The target is a MarR family DNA-binding transcriptional regulator from Alteromonadaceae.

Target sequence: MSSLTHSMQLILTLVKTQGQVLKPLESTLSVHGISFTEWLVMHRLYQSSDHTIKRVSLADAIGVTASGVTRLLLPMEKVGWVERVTNARDARVSLVRLTSGGLEAYQQATNSIEHAANRVTNMMNQQQVEQCMGLLSSLHLSAIDAAQLS

Starting nanobody, numbered sequentially along the chain: QVQLVESGGGLVQAGGSLRLSCAASGRTSDIYAMGWFRQAPGKEREFVAAIQWIGGNTYYADSVKGRFTISRDNAKNTVYLQMNSLKPEDTAVYYCAAQVWLGNPFRPEYYDYWGQGTQVTVSS

Predicted structure:
């Protein structure tokens, strides 16, 4: 019986590490009443011009289906963190925008999650973090390329 | 927000060289990758080259590999596209773009900010 390849060991390590990393982040965000997925939505909107992005692009960015992002956005709209906007140039395009209330909630939660992130990476210096980000970006592109073989 | 300004375009004879620059300003700490796309009249915008801001990985379209080189100057928040051995088929408006979210560097829909473009014309 042979051991798994280093490629397979890497993938398993990534899956387990992602699970462990998310625990303290979720715990920190729960104090703010925000799930990690909700924070991720707000962060993606924050990064976008006018804090606005197409709904389908948001679904793709966070890795959920169109119906999945709709179910996520409904409670966020109810609490006033996001709003729907019609594209003036093409009414078929549904846009999502971070509200001023959402921006405030995002910024407060981000201060807390940044502290949690610093603790998670405490055993790594800045050069190691940057090197890891570069390697993960290469893996991300390789995974995209492999998926296109279908 | 991120602002991108291209420069360096112009007219050049086939076989010649040009160097494009793209200066980024604003929230440049958000940048994950920078890329160049081009669009000839009547055609879709196509990928040319991209560089990861952290880690420095580079990517090229097959049509430009070996002729074009993308690079960056960390101190100036600037990305360069060195274009050698230019062909009439390289004639296009060249756009600089910035990606603030990890995605597919080859596809324009994964780039959040765009420059206004600079014309490159290669005469035969």
């Amino acid at each position: 019986m042979s051991s798994l390849t280093h490629s397979m060991q890497l993938i398993l390590t990534l899956v387990k590490t992602q699970g462990q990393v998310l625990k303290p982040l979720e715990s920190t965000l729960s104090v703010h009443g925000i799930s990690f997925t909700e924070w991720l939505v707000m962060h993606r909107l924050y990064q976008s011009s006018d804090h606005t992005i197409k709904r389908v692009s948001l679904a793709d960015a966070i890795g959920v289906t169109a119906s999945g992002v709709t179910r996520l956005l409904l409670p966020m709209e109810k609490v006033g963190w996001v709003e729907r906007v019609t594209n003036a140039r093409d009414a078929r395009v549904s846009l999502v925008r971070l509200t001023s209330g959402g921006l405030e909630a995002y910024q407060q939660a981000t201060n807390s999650i940044e502290h949690a992130a610093n603790r998670v990476t405490n055993m790594m210096n800045q050069q190691q973090v940057e090197q890891c980000m570069g390697l993960l970006s290469s893996l991300h592109l390789s995974a995209i390329d492999a998926a296109q073989l279908s | 927000q991120v602002q991108l300004v291209e420069s360096g375009g112009g007219l050049v004879q086939a076989g010649g060289s040009l160097r494009l620059s793209c200066a980024a300003s604003g929230r440049t700490s958000d940048i994950y990758a920078m890329g160049w796309f081009r669009q000839a009249p009547g055609k879709e915008r196509e990928f040319v080259a991209a560089i990861q801001w952290i880690g420095g990985n580079t990517y090229y379209a097959d049509s430009v590999k070996g002729r074009f080189t993308i690079s960056r100057d960390n101190a100036k928040n600037t990305v360069y596209l060195q274009m050698n051995s230019l062909k009439p088929e390289d004639t296009a408006v060249y756009y600089c773009a910035a990606q603030v979210w990890l995605g597919n560097p080859f596809r324009p829909e994964y780039y959040d900010y765009w420059g206004q473009g600079t014309q490159v014309t290669v005469s035969s």

All structures and binding outcomes here are computed predictions, not laboratory measurements.

The first candidate changes the nanobody's Ile54 to Leu, in CDR2, and is predicted to be neutral. Both side chains rest against the target's Glu130 and Met133, as might be expected of hydrophobic isomers. Elsewhere, the binder's Tyr110 loses its hydrogen bond and packing with target Asp60, at no evident net cost. The starting design remains the incumbent, the best design so far.

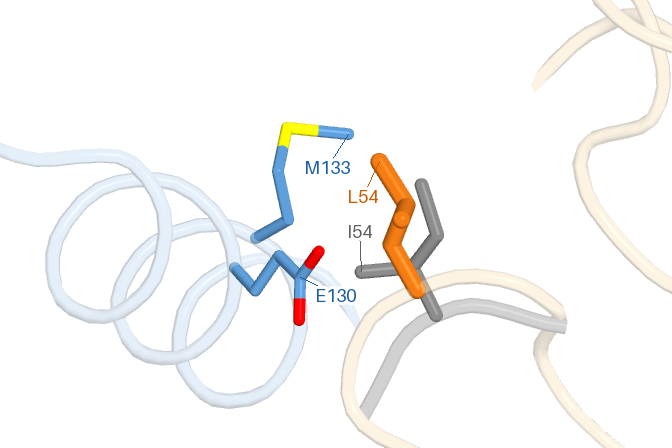
Ile54 to Leu beside target Glu130 and Met133, with the old side chain in gray, the new one in orange and target residues in blue. Dashes in these pictures mark polar contacts in a single prediction; the text follows the consensus of the predictions, so the two can differ.

Replacing Phe106 with Met in CDR3 leaves the ranking about level. The phenyl ring lies against the target's Leu141, whereas methionine only grazes it, and binder Tyr110 again lets go of target Asp60. Neither contact seems decisive in this setting, and the incumbent stays.

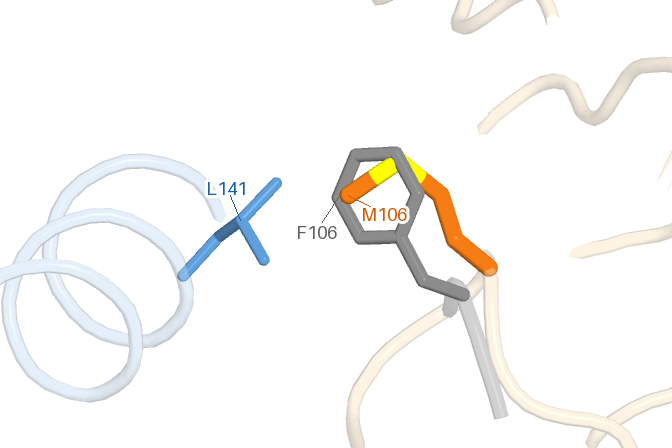
Phe106 to Met, with target Leu141.

The next candidate combines Tyr32 to Leu in CDR1 with Pro105 to Val and Asp112 to Tyr in CDR3. It underperforms badly in silico. In the incumbent, Tyr32 has no stable contact with the target, Pro105 sits against target Leu141, and Asp112 forms a salt bridge with target Arg44. The candidate cannot be placed reliably on the target, so its contacts are unknown. Removing the negative charge opposite Arg44 is a plausible cause, but the three replacements cannot be separated here. All are discarded.

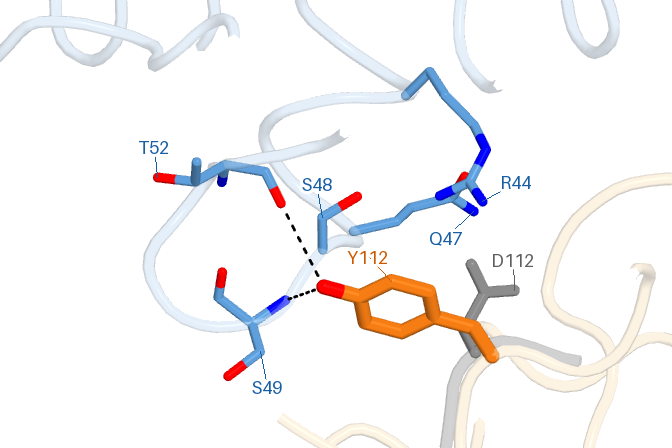
Asp112 to Tyr, with target Arg44, Gln47, Ser48, Ser49 and Thr52.

Gly55 to Arg and Tyr59 to Leu in CDR2, together with Asn104 to Ile in CDR3, are predicted to be neutral as a set. Arg55 leans on the target's Gly134, which glycine hardly reaches, and Ile104 meets target Ile144 as asparagine does. The shorter Leu59 gives up tyrosine's contact with target Leu141.

Around them, the backbone of binder Gly103 gains a hydrogen bond to target His140, while the binder's Ile54, Trp101 and Phe106 part from target Glu130, His43 and Leu141, respectively. Gains and losses may cancel, and the incumbent is unchanged.

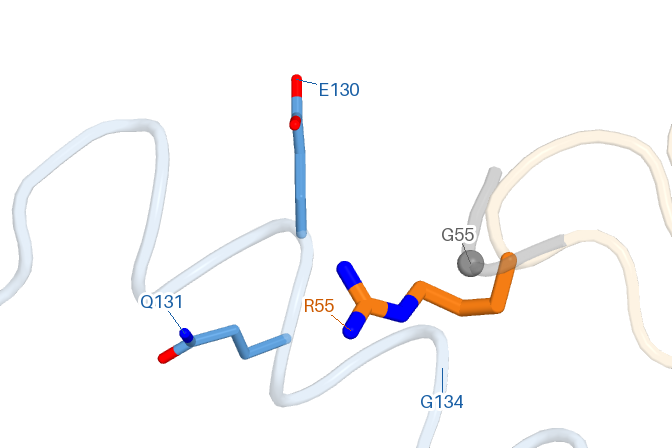
Gly55 to Arg, with target Glu130, Gln131 and Gly134.

With Tyr59 to Arg in CDR2, the candidate ranks higher. Arginine keeps tyrosine's packing against the target's Leu141 and adds a salt bridge to Asp145, one turn along the same target helix. Its chemistry suits that pairing, since it carries a positive charge at the end of a long hydrocarbon stem.

The neighbors adjust too. Binder Gln52 now hydrogen-bonds to the backbone of target Ser137 and touches Leu141, and binder Phe106 shifts from Leu141 to target Ile144. The binder's Ile54 and Trp101 lose contact with target Glu130 and His43, respectively. The new bridge and Gln52's contacts probably outweigh these losses. This candidate becomes the incumbent.

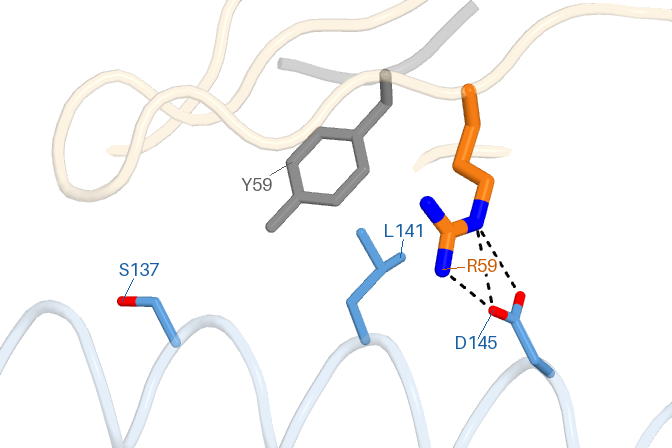
Tyr59 to Arg, with target Ser137, Leu141 and Asp145.

Three CDR2 replacements follow, Gln52 to His, Ile54 to Asp and Arg59 to Asn, and the candidate ranks far lower. His52 still meets the target's Leu141 but loses glutamine's hydrogen bond and packing at Ser137. Asp54 leaves target Met133 and only brushes Gly134 and Ser137, a carboxylate being a poor partner for a nonpolar side chain. Asn59, short and uncharged, forms no bridge to target Asp145 and scarcely reaches Leu141. Any of these could contribute, and none is kept.

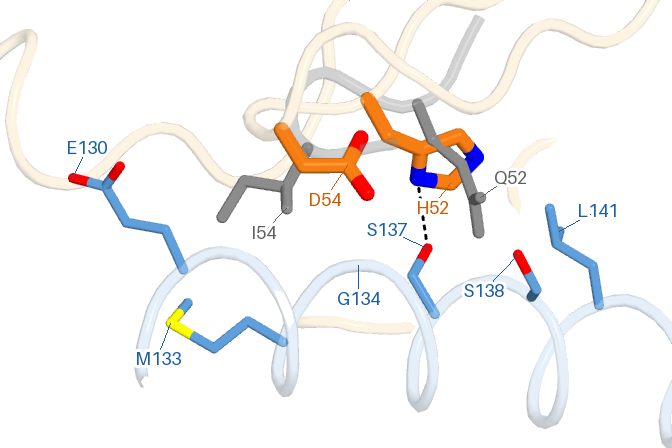
Gln52 to His and Ile54 to Asp, with target Glu130, Met133, Gly134, Ser137, Ser138 and Leu141.

Ile54 to Leu is tried again, now alongside Arg59, and makes no appreciable difference in silico. Either residue lies against the target's Met133. Where the side chain branches seems to matter little in both backgrounds, and Ile54 stays.

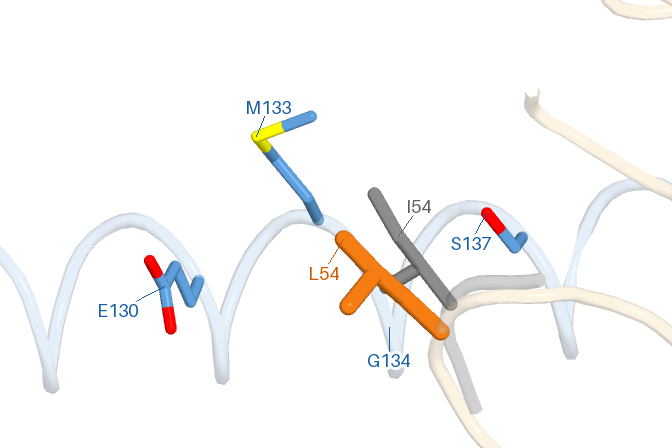
Ile54 to Leu, with target Glu130, Met133, Gly134 and Ser137.

Changing Val100 to Glu in CDR3 is predicted to be strongly deleterious. Valine nestles against the target's Gln47, to which its backbone also makes a hydrogen bond. With glutamate, no dependable binding arrangement emerges. A longer, charged side chain may be hard to accommodate in a snug spot, even with the target's positive Arg44 nearby. The incumbent keeps valine.

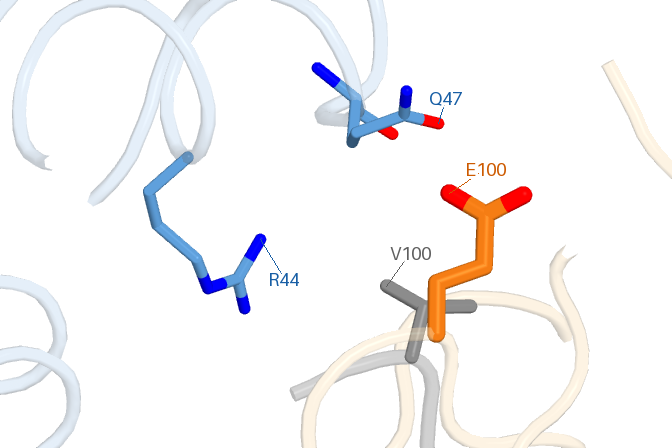
Val100 to Glu, with target Arg44 and Gln47.

Tyr32 to Leu, this time alone in CDR1, ranks about the same as the incumbent and is not adopted. Neither side chain holds a lasting contact with the target. This suggests that the earlier large drop involving Leu32 came from its companions, Pro105 to Val or Asp112 to Tyr, or from the combination.

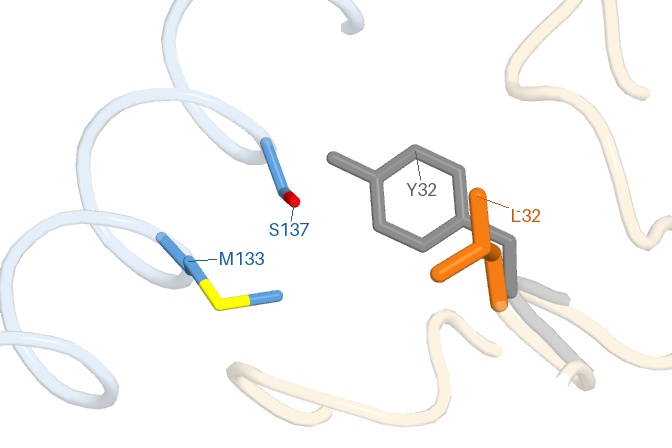
Tyr32 to Leu, with target Met133 and Ser137.

A candidate carrying Leu102 to Ile, Phe106 to Ile and Tyr110 to Trp, all in CDR3, underperforms in silico. Ile102 preserves leucine's contact with the target's His140. Ile106, however, falls away from target Ile144 and Gln148, both of which the larger phenyl ring reaches. Trp110 lacks the hydroxyl of tyrosine, loses the hydrogen bond to target Asp60 and makes only glancing contact there. Binder Gln52 also slips off target Leu141.

Because the Asp60 contact has disappeared before without penalty, the drop may reflect accumulated losses more than that bond alone. The incumbent stands.

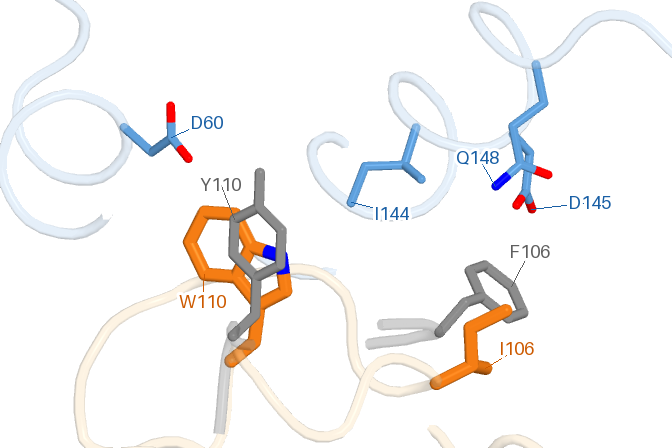
Phe106 to Ile and Tyr110 to Trp, with target Asp60, Ile144, Asp145 and Gln148.

Swapping Tyr113 to His in CDR3 gives a candidate that ranks lower. Tyrosine hydrogen-bonds to the backbone of the target's Gln47 and Ser49, where a helix runs into a loop, and rests against Ser49. Histidine is also aromatic and able to form hydrogen bonds, yet it only skims these residues. It is probably too short for the job, and Tyr113 is retained.

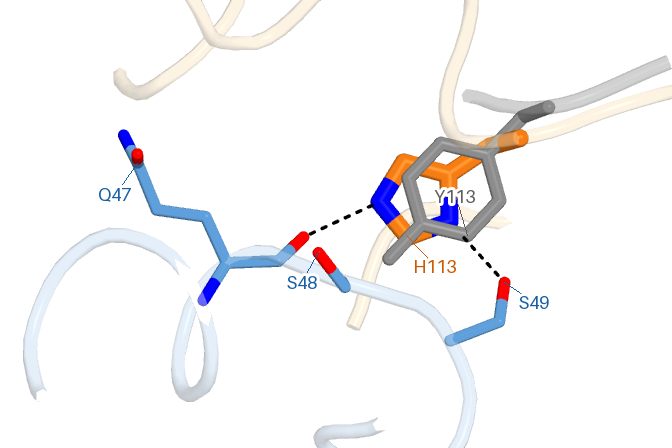
Tyr113 to His, with target Gln47, Ser48 and Ser49.

For Asp112 to Ser in CDR3, the predicted effect is severely deleterious. The salt bridge to the target's Arg44 becomes a hydrogen bond from an uncharged hydroxyl, and binder Trp101's renewed contact with target His43 does not compensate. Since serine still engages Arg44, the negative charge itself appears to be what counts. That also fits the large drop in the candidate containing Tyr112. Aspartate stays.

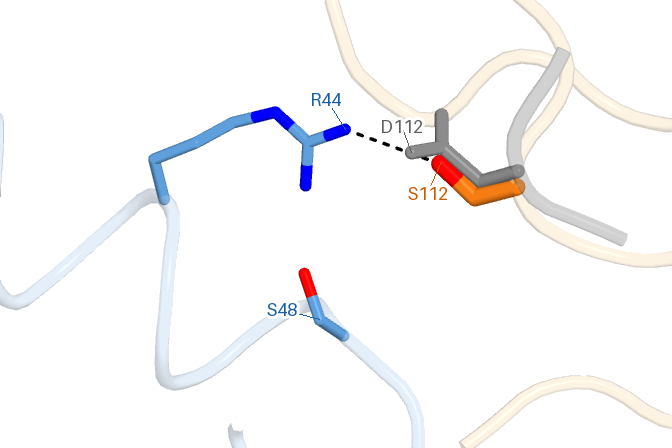
Asp112 to Ser, with target Arg44 and Ser48.

The candidate with Val100 to Met in CDR3 underperforms the incumbent in silico. Methionine keeps both the backbone hydrogen bond and the packing at the target's Gln47, and binder Trp101 picks up target His43. However, binder Tyr113 loses its hydrogen bond to the backbone of target Ser49, so the longer side chain may be disturbing its surroundings. Taken with the glutamate result, this suggests that position 100 prefers a compact residue, and valine remains.

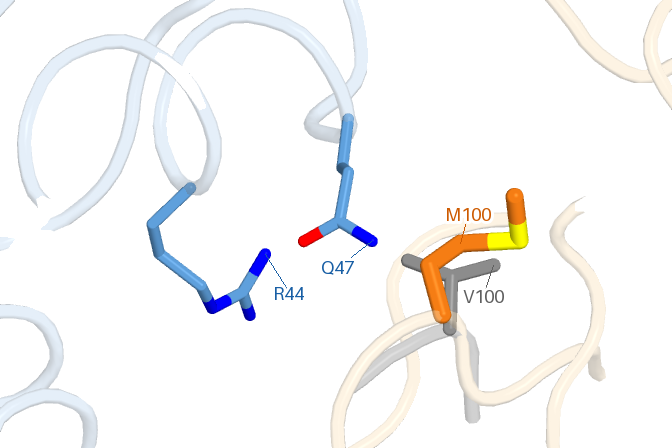
Val100 to Met, with target Arg44 and Gln47.

Pro105 to Ile, in CDR3, is predicted to be beneficial. Both residues sit against the target's Leu141, and the unchanged contacts do not explain the gain. Isoleucine might fit that hydrophobic surface more closely, or removing proline's ring might let the loop relax. Valine at this position was tried only alongside other replacements, so it offers no clean comparison. The Ile105 candidate takes over as incumbent.

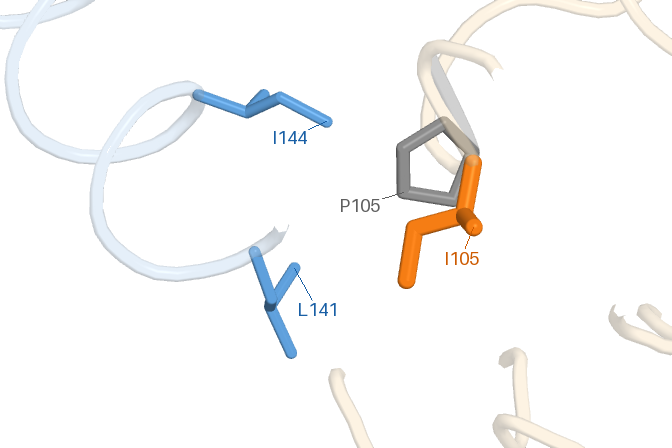
Pro105 to Ile, with target Leu141 and Ile144.

Next, Arg59 to Tyr restores the original CDR2 residue, and the candidate ranks much lower. Tyrosine still covers the target's Leu141, but the salt bridge to Asp145 is gone, and binder Gln52 loses its hold on target Ser137 and Leu141. Added packing of binder Ile54 on target Glu130, and of binder Leu102 on Ser137, does not make up for it. The reversal supports the idea that Arg59 helps both through its charge and by favoring Gln52's contacts. Arginine is kept.

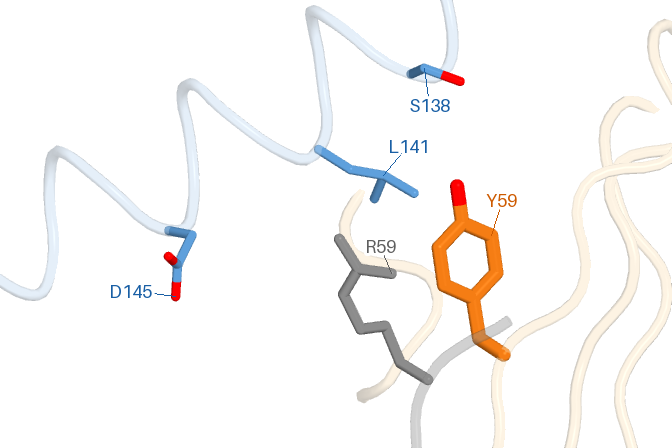
Arg59 to Tyr, with target Ser138, Leu141 and Asp145.

Combining Gln52 to Tyr in CDR2 with Trp101 to Tyr and Tyr110 to Arg in CDR3 is predicted to be highly deleterious. Tyr52 stays against the target's Ser137 and Leu141 but lacks the hydrogen bond to the Ser137 backbone. Tryptophan at 101 spans target Leu40, Arg44, Gln47 and Ala61 and hydrogen-bonds to the Ala61 backbone, whereas the smaller tyrosine keeps only the packing on Arg44 and Ala61. Arg110 trades tyrosine's hydrogen bond for a salt bridge with target Asp60.

Elsewhere, the binder's Ile54 and Phe106 regain target Glu130 and Leu141, respectively, while binder Tyr113 no longer rests on target Ser49. Losing the broad indole ring is a likely contributor, though no replacement is isolated. A new salt bridge evidently does not guarantee a better design, and the incumbent holds.

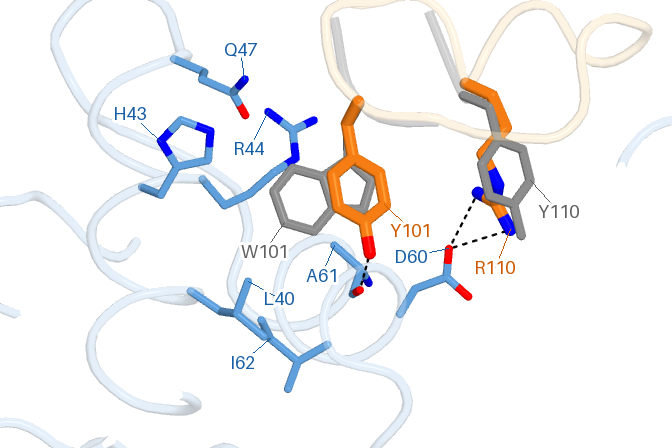
Trp101 to Tyr and Tyr110 to Arg, with target Leu40, His43, Arg44, Gln47, Asp60, Ala61 and Ile62.

With Asp30 to Ser and Tyr32 to Met in CDR1, plus Ile54 to Tyr in CDR2, the candidate outperforms the incumbent in silico. Asp30 only brushes the target's Gln47, and serine makes no persistent contact. The flexible Met32 reaches target Met133, which neither tyrosine nor leucine engages steadily from this position. The broad ring of Tyr54 keeps isoleucine's contact with Met133 and extends to target Glu130. Fuller packing around Met133 is a reasonable explanation, although the credit belongs to the group. All three replacements are carried forward.

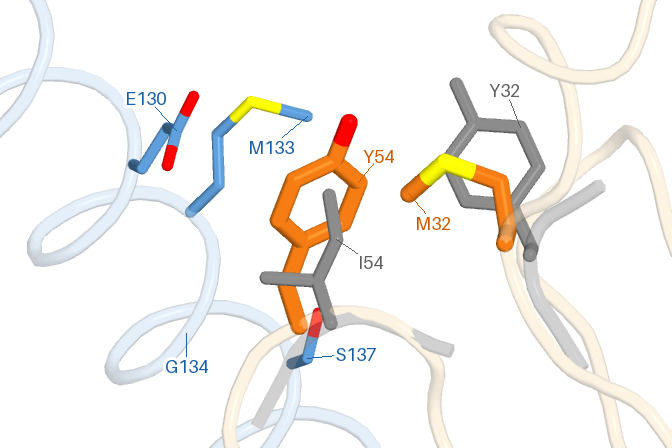
Ile54 to Tyr and Tyr32 to Met, with target Glu130, Met133, Gly134 and Ser137.

This last incumbent is the best design overall. It carries Asp30 to Ser, Tyr32 to Met, Ile54 to Tyr, Tyr59 to Arg and Pro105 to Ile, ranks far higher than the starting nanobody, and has a confidently predicted interface.

Final sequence: QVQLVESGGGLVQAGGSLRLSCAASGRTSSIMAMGWFRQAPGKEREFVAAIQWYGGNTRYADSVKGRFTISRDNAKNTVYLQMNSLKPEDTAVYYCAAQVWLGNIFRPEYYDYWGQGTQVTVSS

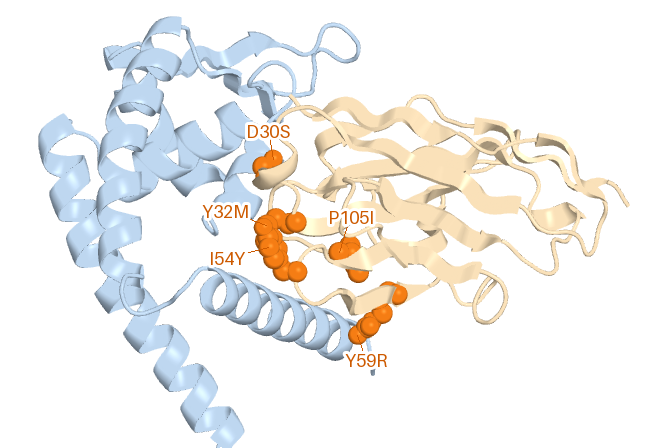
The whole final complex, with the target in pale blue, the binder in pale orange and the side chains that differ from the start as orange spheres.

The predictions favor a binder that holds two regions of this target, each with a complementary charge. Around the target's Arg44 and Gln47, they favor an acidic residue at binder position 112, a compact valine at 100, and a tyrosine at 113 long enough to reach the target backbone. Trp101, lying across target Leu40, Arg44 and Ala61, looks worth preserving, though it was never changed alone. The binder's Arg27 and Tyr110 add hydrogen bonds to target Tyr46 and Asp60, respectively, the latter apparently less critical.

Along the target helix bearing Met133, Leu141 and Asp145, the predictions favor arginine at binder position 59 to pair with Asp145, supported by Gln52 at the Ser137 backbone. They also favor hydrophobic coverage: isoleucine at 105 against Leu141, with Leu102 and Phe106 retained at His140 and Ile144, and, as part of a group, Met32 and Tyr54 around Met133.

The changes to avoid, by these predictions, are removing the charge at 59 or 112, putting a long or charged side chain at 100, and shortening Tyr113. Swaps between similar hydrophobic residues, such as leucine for isoleucine at 54, are expected to gain little.